# Substitutions in a nanobody against an Actinomycetes antitoxin

The target is an antitoxin from Actinomycetes: MGHQPPKGVQEAAQRARRWIDEGEAGDNFTDTGRERARQLANGEEVSDEVVKKMKNYFSRHAGDKDAEGFTQGGDGFPSPGRVAWDAWGGDPGERWVGTIDLDD

The starting nanobody, numbered sequentially rather than by an antibody scheme: QLQLVESGGGLVQAGGSMRLSCAASGSISDLALGWHRQAPGKQRELVAAISLGGYYYDDSVKGRFTISRDNTKNTVYLQMNSLKVEDTAVYYCARLEYMWAYASYWGQGTQVTVSS

Co-folded model of the target and the binder:
Amino acid sequence: MGHQPPKGVQEAAQRARRWIDEGEAGDNFTDTGRERARQLANGEEVSDEVVKKMKNYFSRHAGDKDAEGFTQGGDGFPSPGRVAWDAWGGDPGERWVGTIDLDD
Amino acid sequence: QLQLVESGGGLVQAGGSMRLSCAASGSISDLALGWHRQAPGKQRELVAAISLGGYYYDDSVKGRFTISRDNTKNTVYLQMNSLKVEDTAVYYCARLEYMWAYASYWGQGTQVTVSS
Repeated sequence: MGHQPPKGVQEAAQRARRWIDEGEAGDNFTDTGRERARQLANGEEVSDEVVKKMKNYFSRHAGDKDAEGFTQGGDGFPSPGRVAWDAWGGDPGERWVGTIDLDD
Repeated sequence: QLQLVESGGGLVQAGGSMRLSCAASGSISDLALGWHRQAPGKQRELVAAISLGGYYYDDSVKGRFTISRDNTKNTVYLQMNSLKVEDTAVYYCARLEYMWAYASYWGQGTQVTVSS
């Protein structure tokens, strides 16, 4: 029913929230992006629907890891793509939802 | 650089209908686009979105609002039926990224006012 975010997921989302609060992604982060980051950063259980959205997100955006500003130390870090990645739980989030089997 | 221009807002009585348009300066066929709204004193909130992977509606508008697009006209529409006073807001069209988490461009907004 509900799925508890692991500590690594919470930490990634907390990092995204700090970046958002510092204006790294500017004013362009949406209510949806902020709420996702808040939910995961606080360790709130997520529904099967949210897990499906996370799986979809990570699948569609796996290529973003190669973009400018995604990797720490590179020009433009952290890019909007990196902030979004961590808001959705980051690499720990990708691994985590990959372990969850949603029987439909 | 993509530009988005909203139109179709105005005054409407509760229970009425209105259609908003969002005209893009370029192709929208592979983009995610959506509508946010901001009522006075409130934060901007996602109302509806459309992409190749599907669409989204906020629970407060499900069954009343329909998002659609016409790729040949590079235009996204929001059909709003059974309007309520609480739908009163400035409605913004946005190009959305990362499953709606980020808006790479915001339109200028169009006012929708629902009177009782």

All structures and effects on binding here are computed predictions, presumably reasonable guesses but not measurements.

## Step 1: Y98N

Suppose Y98N is introduced into the starting design. What happens to binding?

Binding is predicted to decrease, so the start remains the running best. Y98, in the binder's CDR3 loop, rests against target residues Y57, H61, P80, G81 and A84, while its backbone hydrogen-bonds to target W88. With asparagine, no reliable binding pose emerges. A short polar amide probably cannot cover the surface that the tyrosine ring does.

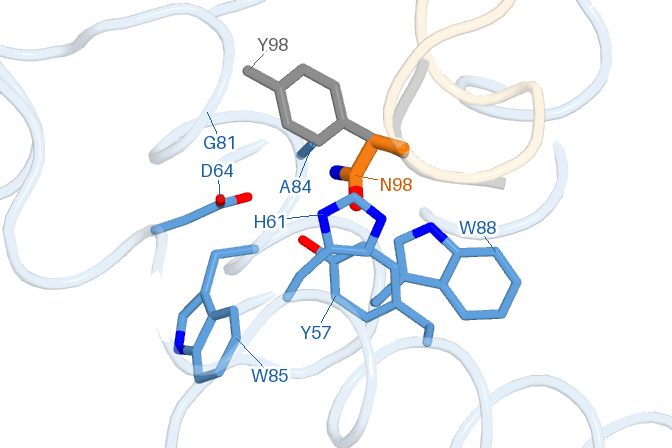
Y98N laid onto the earlier design's pose, with the old side chain gray, the new one orange and target residues including Y57, H61 and W88 blue. Only one of the repeated predictions is pictured each time, with dashes for its possible hydrogen bonds; the text goes by what most predictions agree on, which may be fewer bonds.

## Step 2: M99V

Where does the M99V variant stand relative to the running best?

It falls behind in predicted binding, and methionine stays. M99 in CDR3 lies against the target's aromatic Y57 and W88, whereas the valine variant cannot be placed with confidence. Methionine is long and flexible, and valine, though also hydrophobic, may be too short to reach those rings.

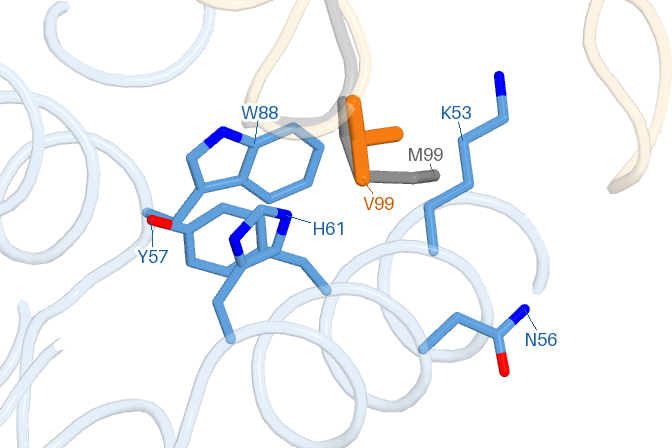
M99V with target residues K53, N56, Y57, H61 and W88.

## Step 3: W100Y

What is the likely effect of W100Y?

A gain in binding is predicted, and this variant becomes the running best. Either residue at this CDR3 position makes a backbone hydrogen bond to target T30 and leans on target T32. The contacts are unchanged, so they do not explain the gain.

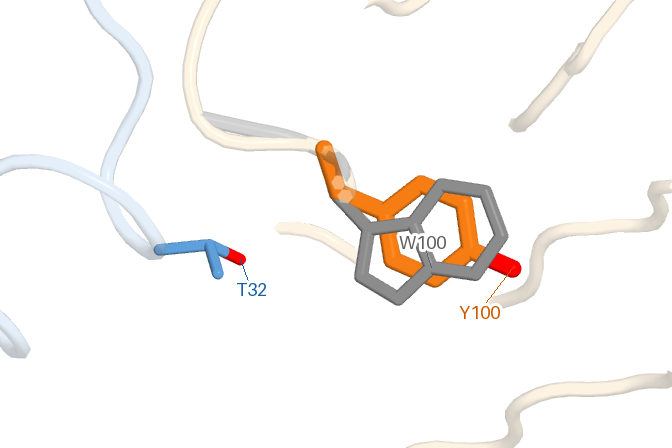
W100Y beside target T32.

## Step 4: A103L

How does A103L affect the binder's recognition of the target?

Recognition is expected to suffer badly, so alanine is kept. A103 in CDR3 is hydrogen-bonded to target N28, backbone to backbone, and the leucine variant finds no dependable pose. Such a bond holds the chains close together, which may leave too little room for a bulky side chain.

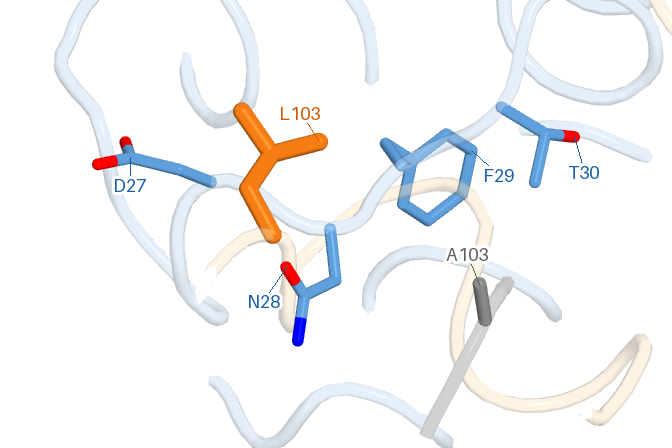
A103L laid onto the earlier design's pose, with target D27, N28, F29 and T30.

## Step 5: S51E

If S51E is introduced, what happens to binding?

Predicted binding increases, and the running best now carries S51E+W100Y. S51, in the binder's CDR2, has no consistent contact with the target, but glutamate forms a salt bridge with target R60. Its extra length and negative charge appear to engage a positive group that serine leaves unused.

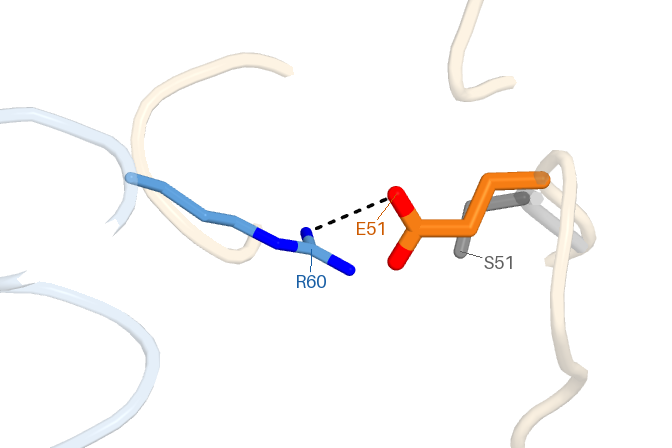
S51E beside target R60.

## Step 6: A101N

How does the A101N variant compare with the running best?

It is predicted to lie far behind and is dropped. A101 in CDR3 touches target F29, and its backbone hydrogen-bonds with target T30. Asparagine leaves the complex without a convincing arrangement. One plausible reason is that its amide enters a largely nonpolar spot, giving up water without finding good replacement partners.

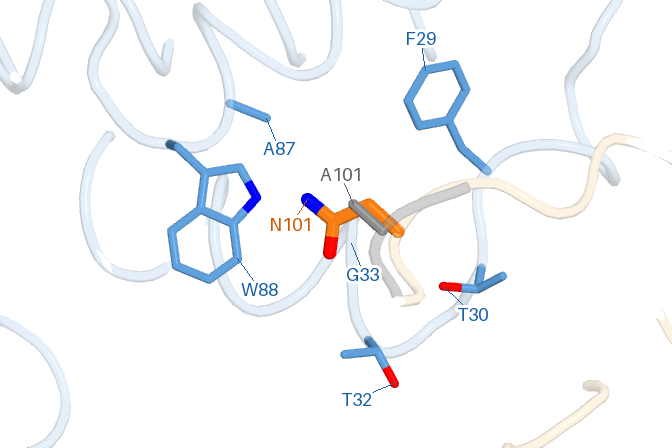
A101N among target residues F29, T30, T32, G33, A87 and W88.

## Step 7: Y98K

What is Y98K likely to do?

A large loss in binding is predicted, and tyrosine stays. The binder's Y98 spans the target surface from Y57 and H61 to P80, G81 and A84, while the lysine variant has no trustworthy pose. Lysine offers length but no flat face, and its charge is probably costly to bury here.

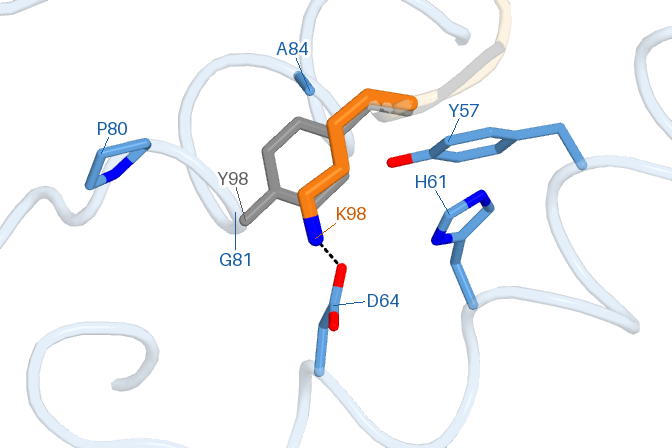
Y98K with target Y57, H61, D64, P80, G81 and A84.

## Step 8: A101W

What does A101W mean for recognition of the target?

Modelled recognition suffers severely, so the running best is unchanged. The binder's alanine fits beside target F29 with its backbone tied to target T30, but with tryptophan the binder cannot be positioned reliably. Hydrophobicity alone is apparently not enough: the large indole probably crowds the site and pushes the backbones apart.

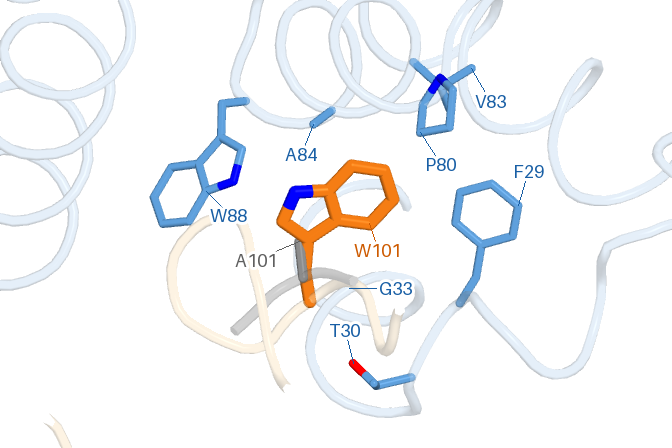
A101W with target residues including F29, T30, A84 and W88.

## Step 9: Y98W

Suppose the binder receives Y98W. What happens to binding?

Computed binding decreases sharply, and the substitution is set aside. Tryptophan is aromatic too, yet it yields no credible pose to replace tyrosine's fit against target Y57, H61, P80, G81 and A84. This suggests that the site selects for shape, and that a fused ring system is too wide.

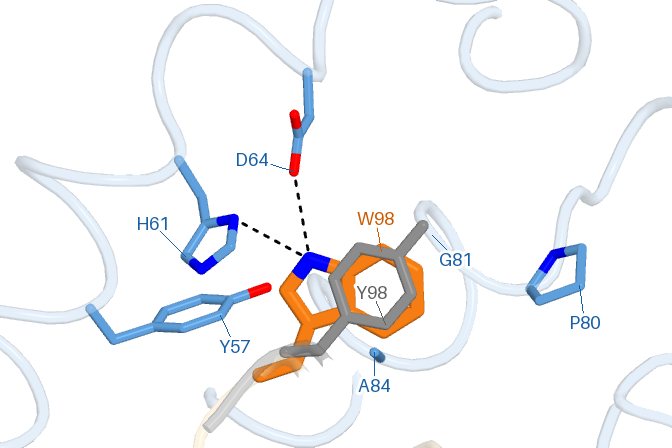
Y98W with target residues including Y57, H61, P80 and A84.

## Step 10: Y102F

Where does Y102F place the binder relative to the running best?

Behind it, according to the prediction, so tyrosine is retained. Y102 in CDR3 hydrogen-bonds to target N28 and nestles against target N28, F29 and P80. Phenylalanine still touches N28 and P80 but loses that bond and the F29 contact. A hydrogen bond from the binder's A103 backbone to target N28 also disappears, so the hydroxyl may help to seat this stretch of the loop.

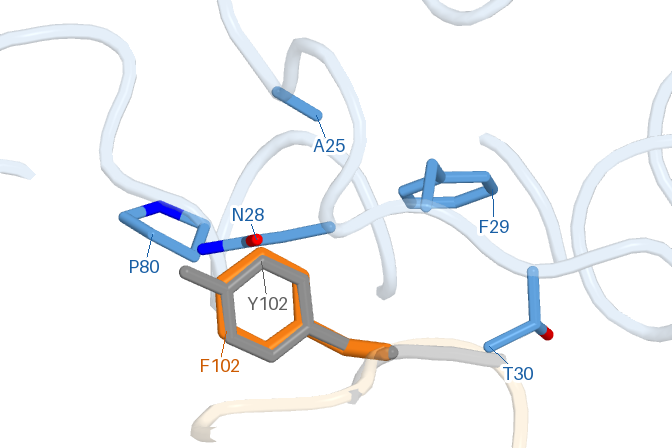
Y102F with target A25, N28, F29, T30 and P80.

## Step 11: L96F

What effect should be expected from L96F?

A large loss in binding is expected, and leucine stays. L96 in CDR3 only grazes target T30, yet the phenylalanine variant has no reliable placement. So light a contact does not explain the result. The rigid ring might crowd its neighbours or alter the shape of the loop.

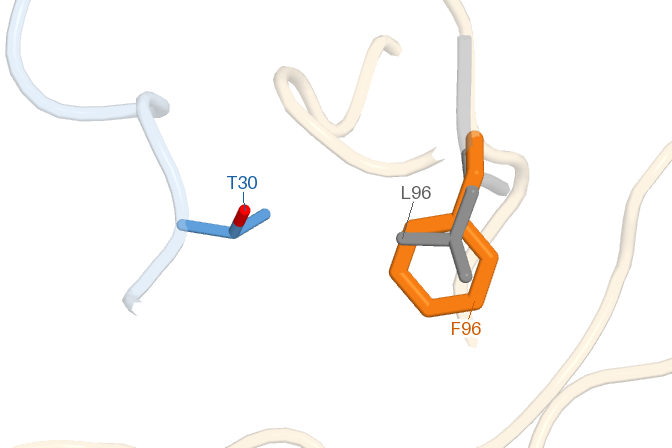
L96F beside target T30.

## Step 12: Y100T

How well does the binder recognise the target after Y100T?

Far less well in the prediction, so tyrosine remains. The binder's Y100 lies against target T32 and hydrogen-bonds through its backbone to target T30; threonine gives no convincing pose. Threonine could make the same backbone bond in principle, which suggests that the aromatic side chain matters, perhaps by supporting the loop's conformation.

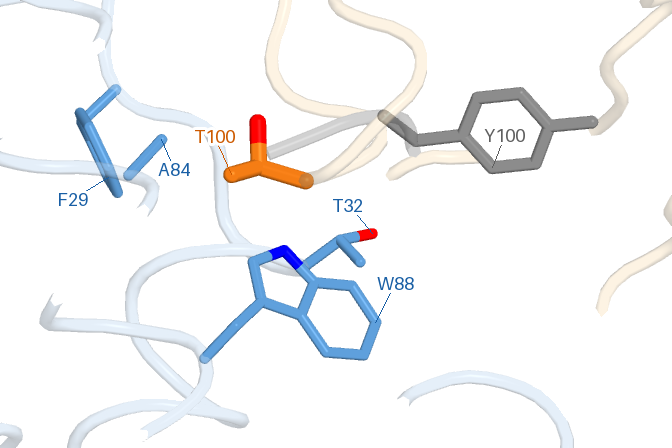
Y100T laid onto the earlier design's pose, with target F29, T32, A84 and W88.

## Step 13: Y102D

What happens to binding when Y102D is introduced?

Predicted binding drops steeply, and the variant is not carried forward. The binder's Y102 covers target N28, F29 and P80 and hydrogen-bonds to N28, whereas the aspartate variant cannot be placed with any certainty. Aspartate removes the ring and would bring a negative charge near nonpolar side chains, and both changes are probably unfavorable.

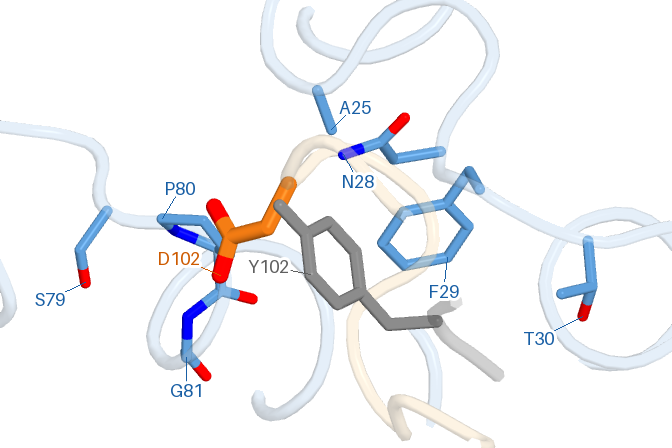
Y102D laid onto the earlier design's pose, with target residues including N28, F29 and P80.

## Step 14: Y102I

Where does the Y102I variant stand against the running best?

It is far behind in modelled binding, so tyrosine stays. Isoleucine touches the same target residues, N28, F29 and P80, but lacks the hydrogen bond to N28. Phenylalanine also lacks that bond and costs less, so the flat ring probably provides a fit that a branched side chain cannot, even with the same neighbours.

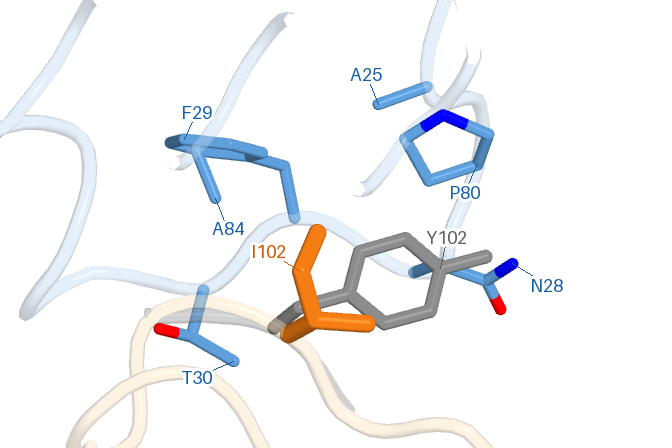
Y102I with target A25, N28, F29, T30, P80 and A84.

## Step 15: Y98S

What is the likely result of Y98S?

The prediction is a large loss in binding, and the running best stands. Serine gives no dependable pose. It keeps a hydroxyl, but close to the backbone, and presumably leaves empty the space that the binder's tyrosine fills among target Y57, H61, P80, G81 and A84.

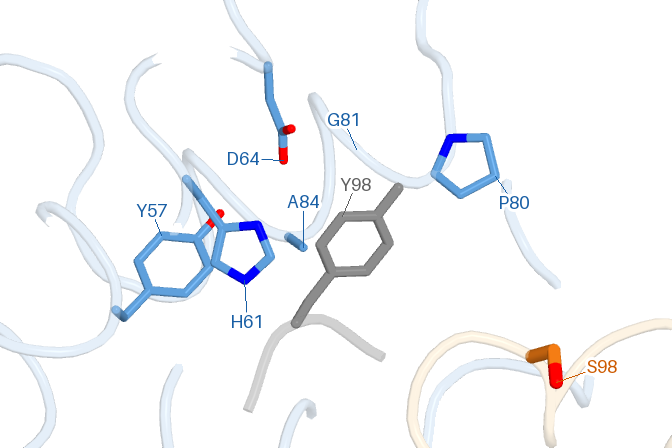
Y98S laid onto the earlier design's pose, with target residues including Y57, H61 and P80.

## Step 16: Y98L

How does recognition respond to Y98L?

It is predicted to suffer greatly, and tyrosine is kept. Leucine is hydrophobic, but no trustworthy arrangement replaces the ring's contacts with target Y57, H61, P80, G81 and A84. Since asparagine, lysine, tryptophan and serine also lose ground, this site seems to favor tyrosine's particular combination of length, flatness and a polar tip.

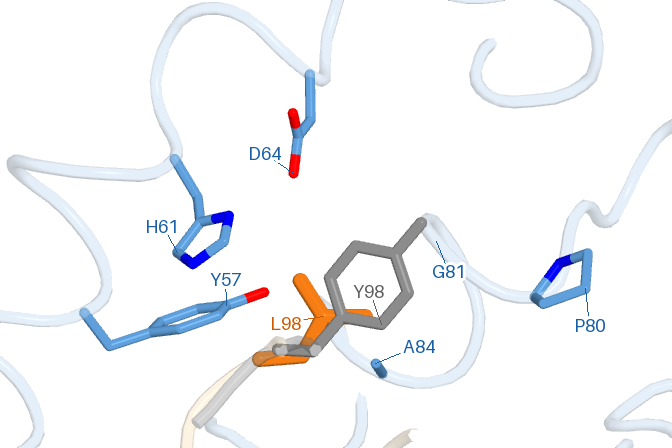
Y98L with target Y57, H61, D64, P80, G81 and A84.

## Step 17: A101V

Suppose A101V is introduced. What happens to binding?

Predicted binding increases greatly, and the running best becomes S51E+W100Y+A101V. Valine preserves the backbone hydrogen bonding with target T30 and exchanges alanine's contact with target F29 for packing against target T32, G33, A84 and W88. Meanwhile, the binder's Y100 stops touching T32. Valine appears to fill a small nonpolar hollow without the polarity of asparagine or the bulk of tryptophan.

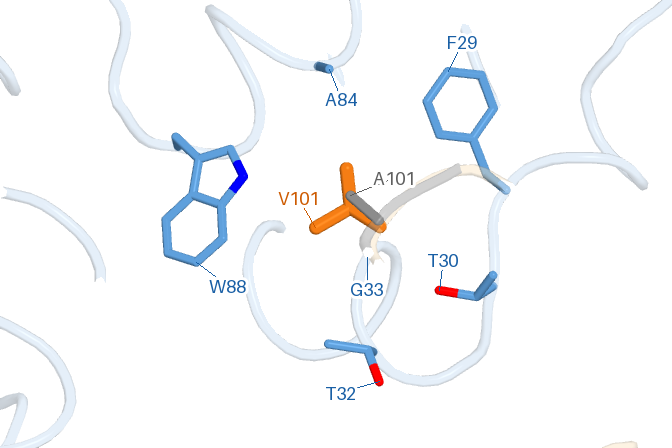
A101V among target F29, T30, T32, G33, A84 and W88.

## Step 18: Y100N

How does the Y100N variant rank beside the running best?

It lies far behind in predicted binding, so tyrosine stays. Asparagine keeps the backbone hydrogen bond to target T30. Nearby, binder V101 gains contact with target F29, and binder Y102 gains a hydrogen bond to the backbone of target A25.

Farther away, however, the binder's framework residues H36 and L46 lose their hydrogen bonds to target D31, and its E51 loses the salt bridge with target R60. As with threonine, a reasonable inference is that the ring at position 100 helps to hold the binder in a favorable shape or orientation.

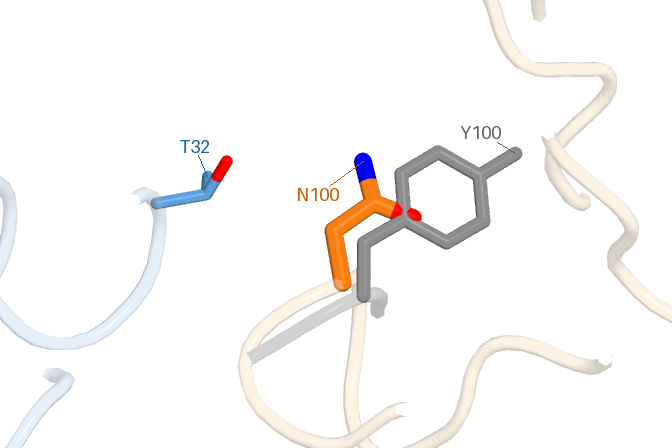
Y100N beside target T32.

## S51E+W100Y+A101V

The best design of the series carries S51E+W100Y+A101V and is predicted to bind far better than the start.

Its sequence is: QLQLVESGGGLVQAGGSMRLSCAASGSISDLALGWHRQAPGKQRELVAAIELGGYYYDDSVKGRFTISRDNTKNTVYLQMNSLKVEDTAVYYCARLEYMYVYASYWGQGTQVTVSS

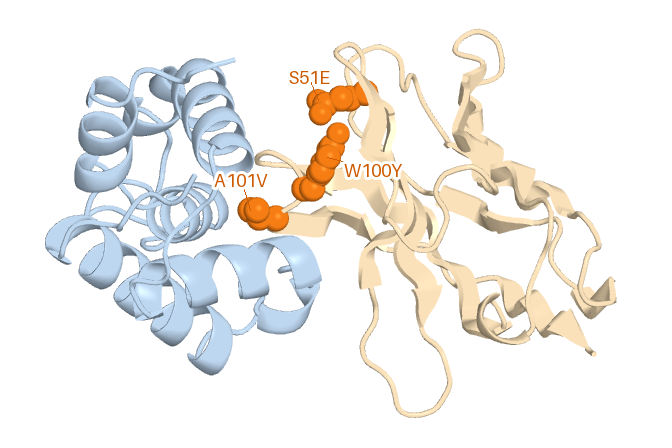
The whole final complex, with the target pale blue, the binder pale orange and the side chains of S51E+W100Y+A101V as orange spheres.

## What this target wants from a binder

The predictions favor an interface carried by CDR3, whose backbone hydrogen-bonds to target T30 at binder positions 100 and 101, and to target N28 at position 103. Position 101 does best with compact, hydrophobic valine, and position 103 prefers alanine to leucine. Position 100 favors an aromatic ring, tyrosine over tryptophan, although only its backbone contacts the target in the best design.

Tyrosine is also preferred at binder positions 98 and 102. In the best design, Y98 fits against target H61, P80, G81 and A84 and hydrogen-bonds to the G81 backbone. Y102 covers target N28, F29 and P80, though its earlier hydrogen bond to N28 is absent. Position 99 favors flexible methionine over valine, here lying along target K53, N56 and Y57.

Outside CDR3, the predictions favor glutamate at binder position 51, opposite target R60. The framework also takes part, with H36 and L46 hydrogen-bonding to target D31 and W106 to the backbone of target D27, although no substitution tests these positions.

The changes to avoid are replacing the tyrosines at 98 and 102, even with another aromatic, removing the ring at 100, shortening 99, adding bulk at 96 or 103, and placing a polar or very large side chain at 101.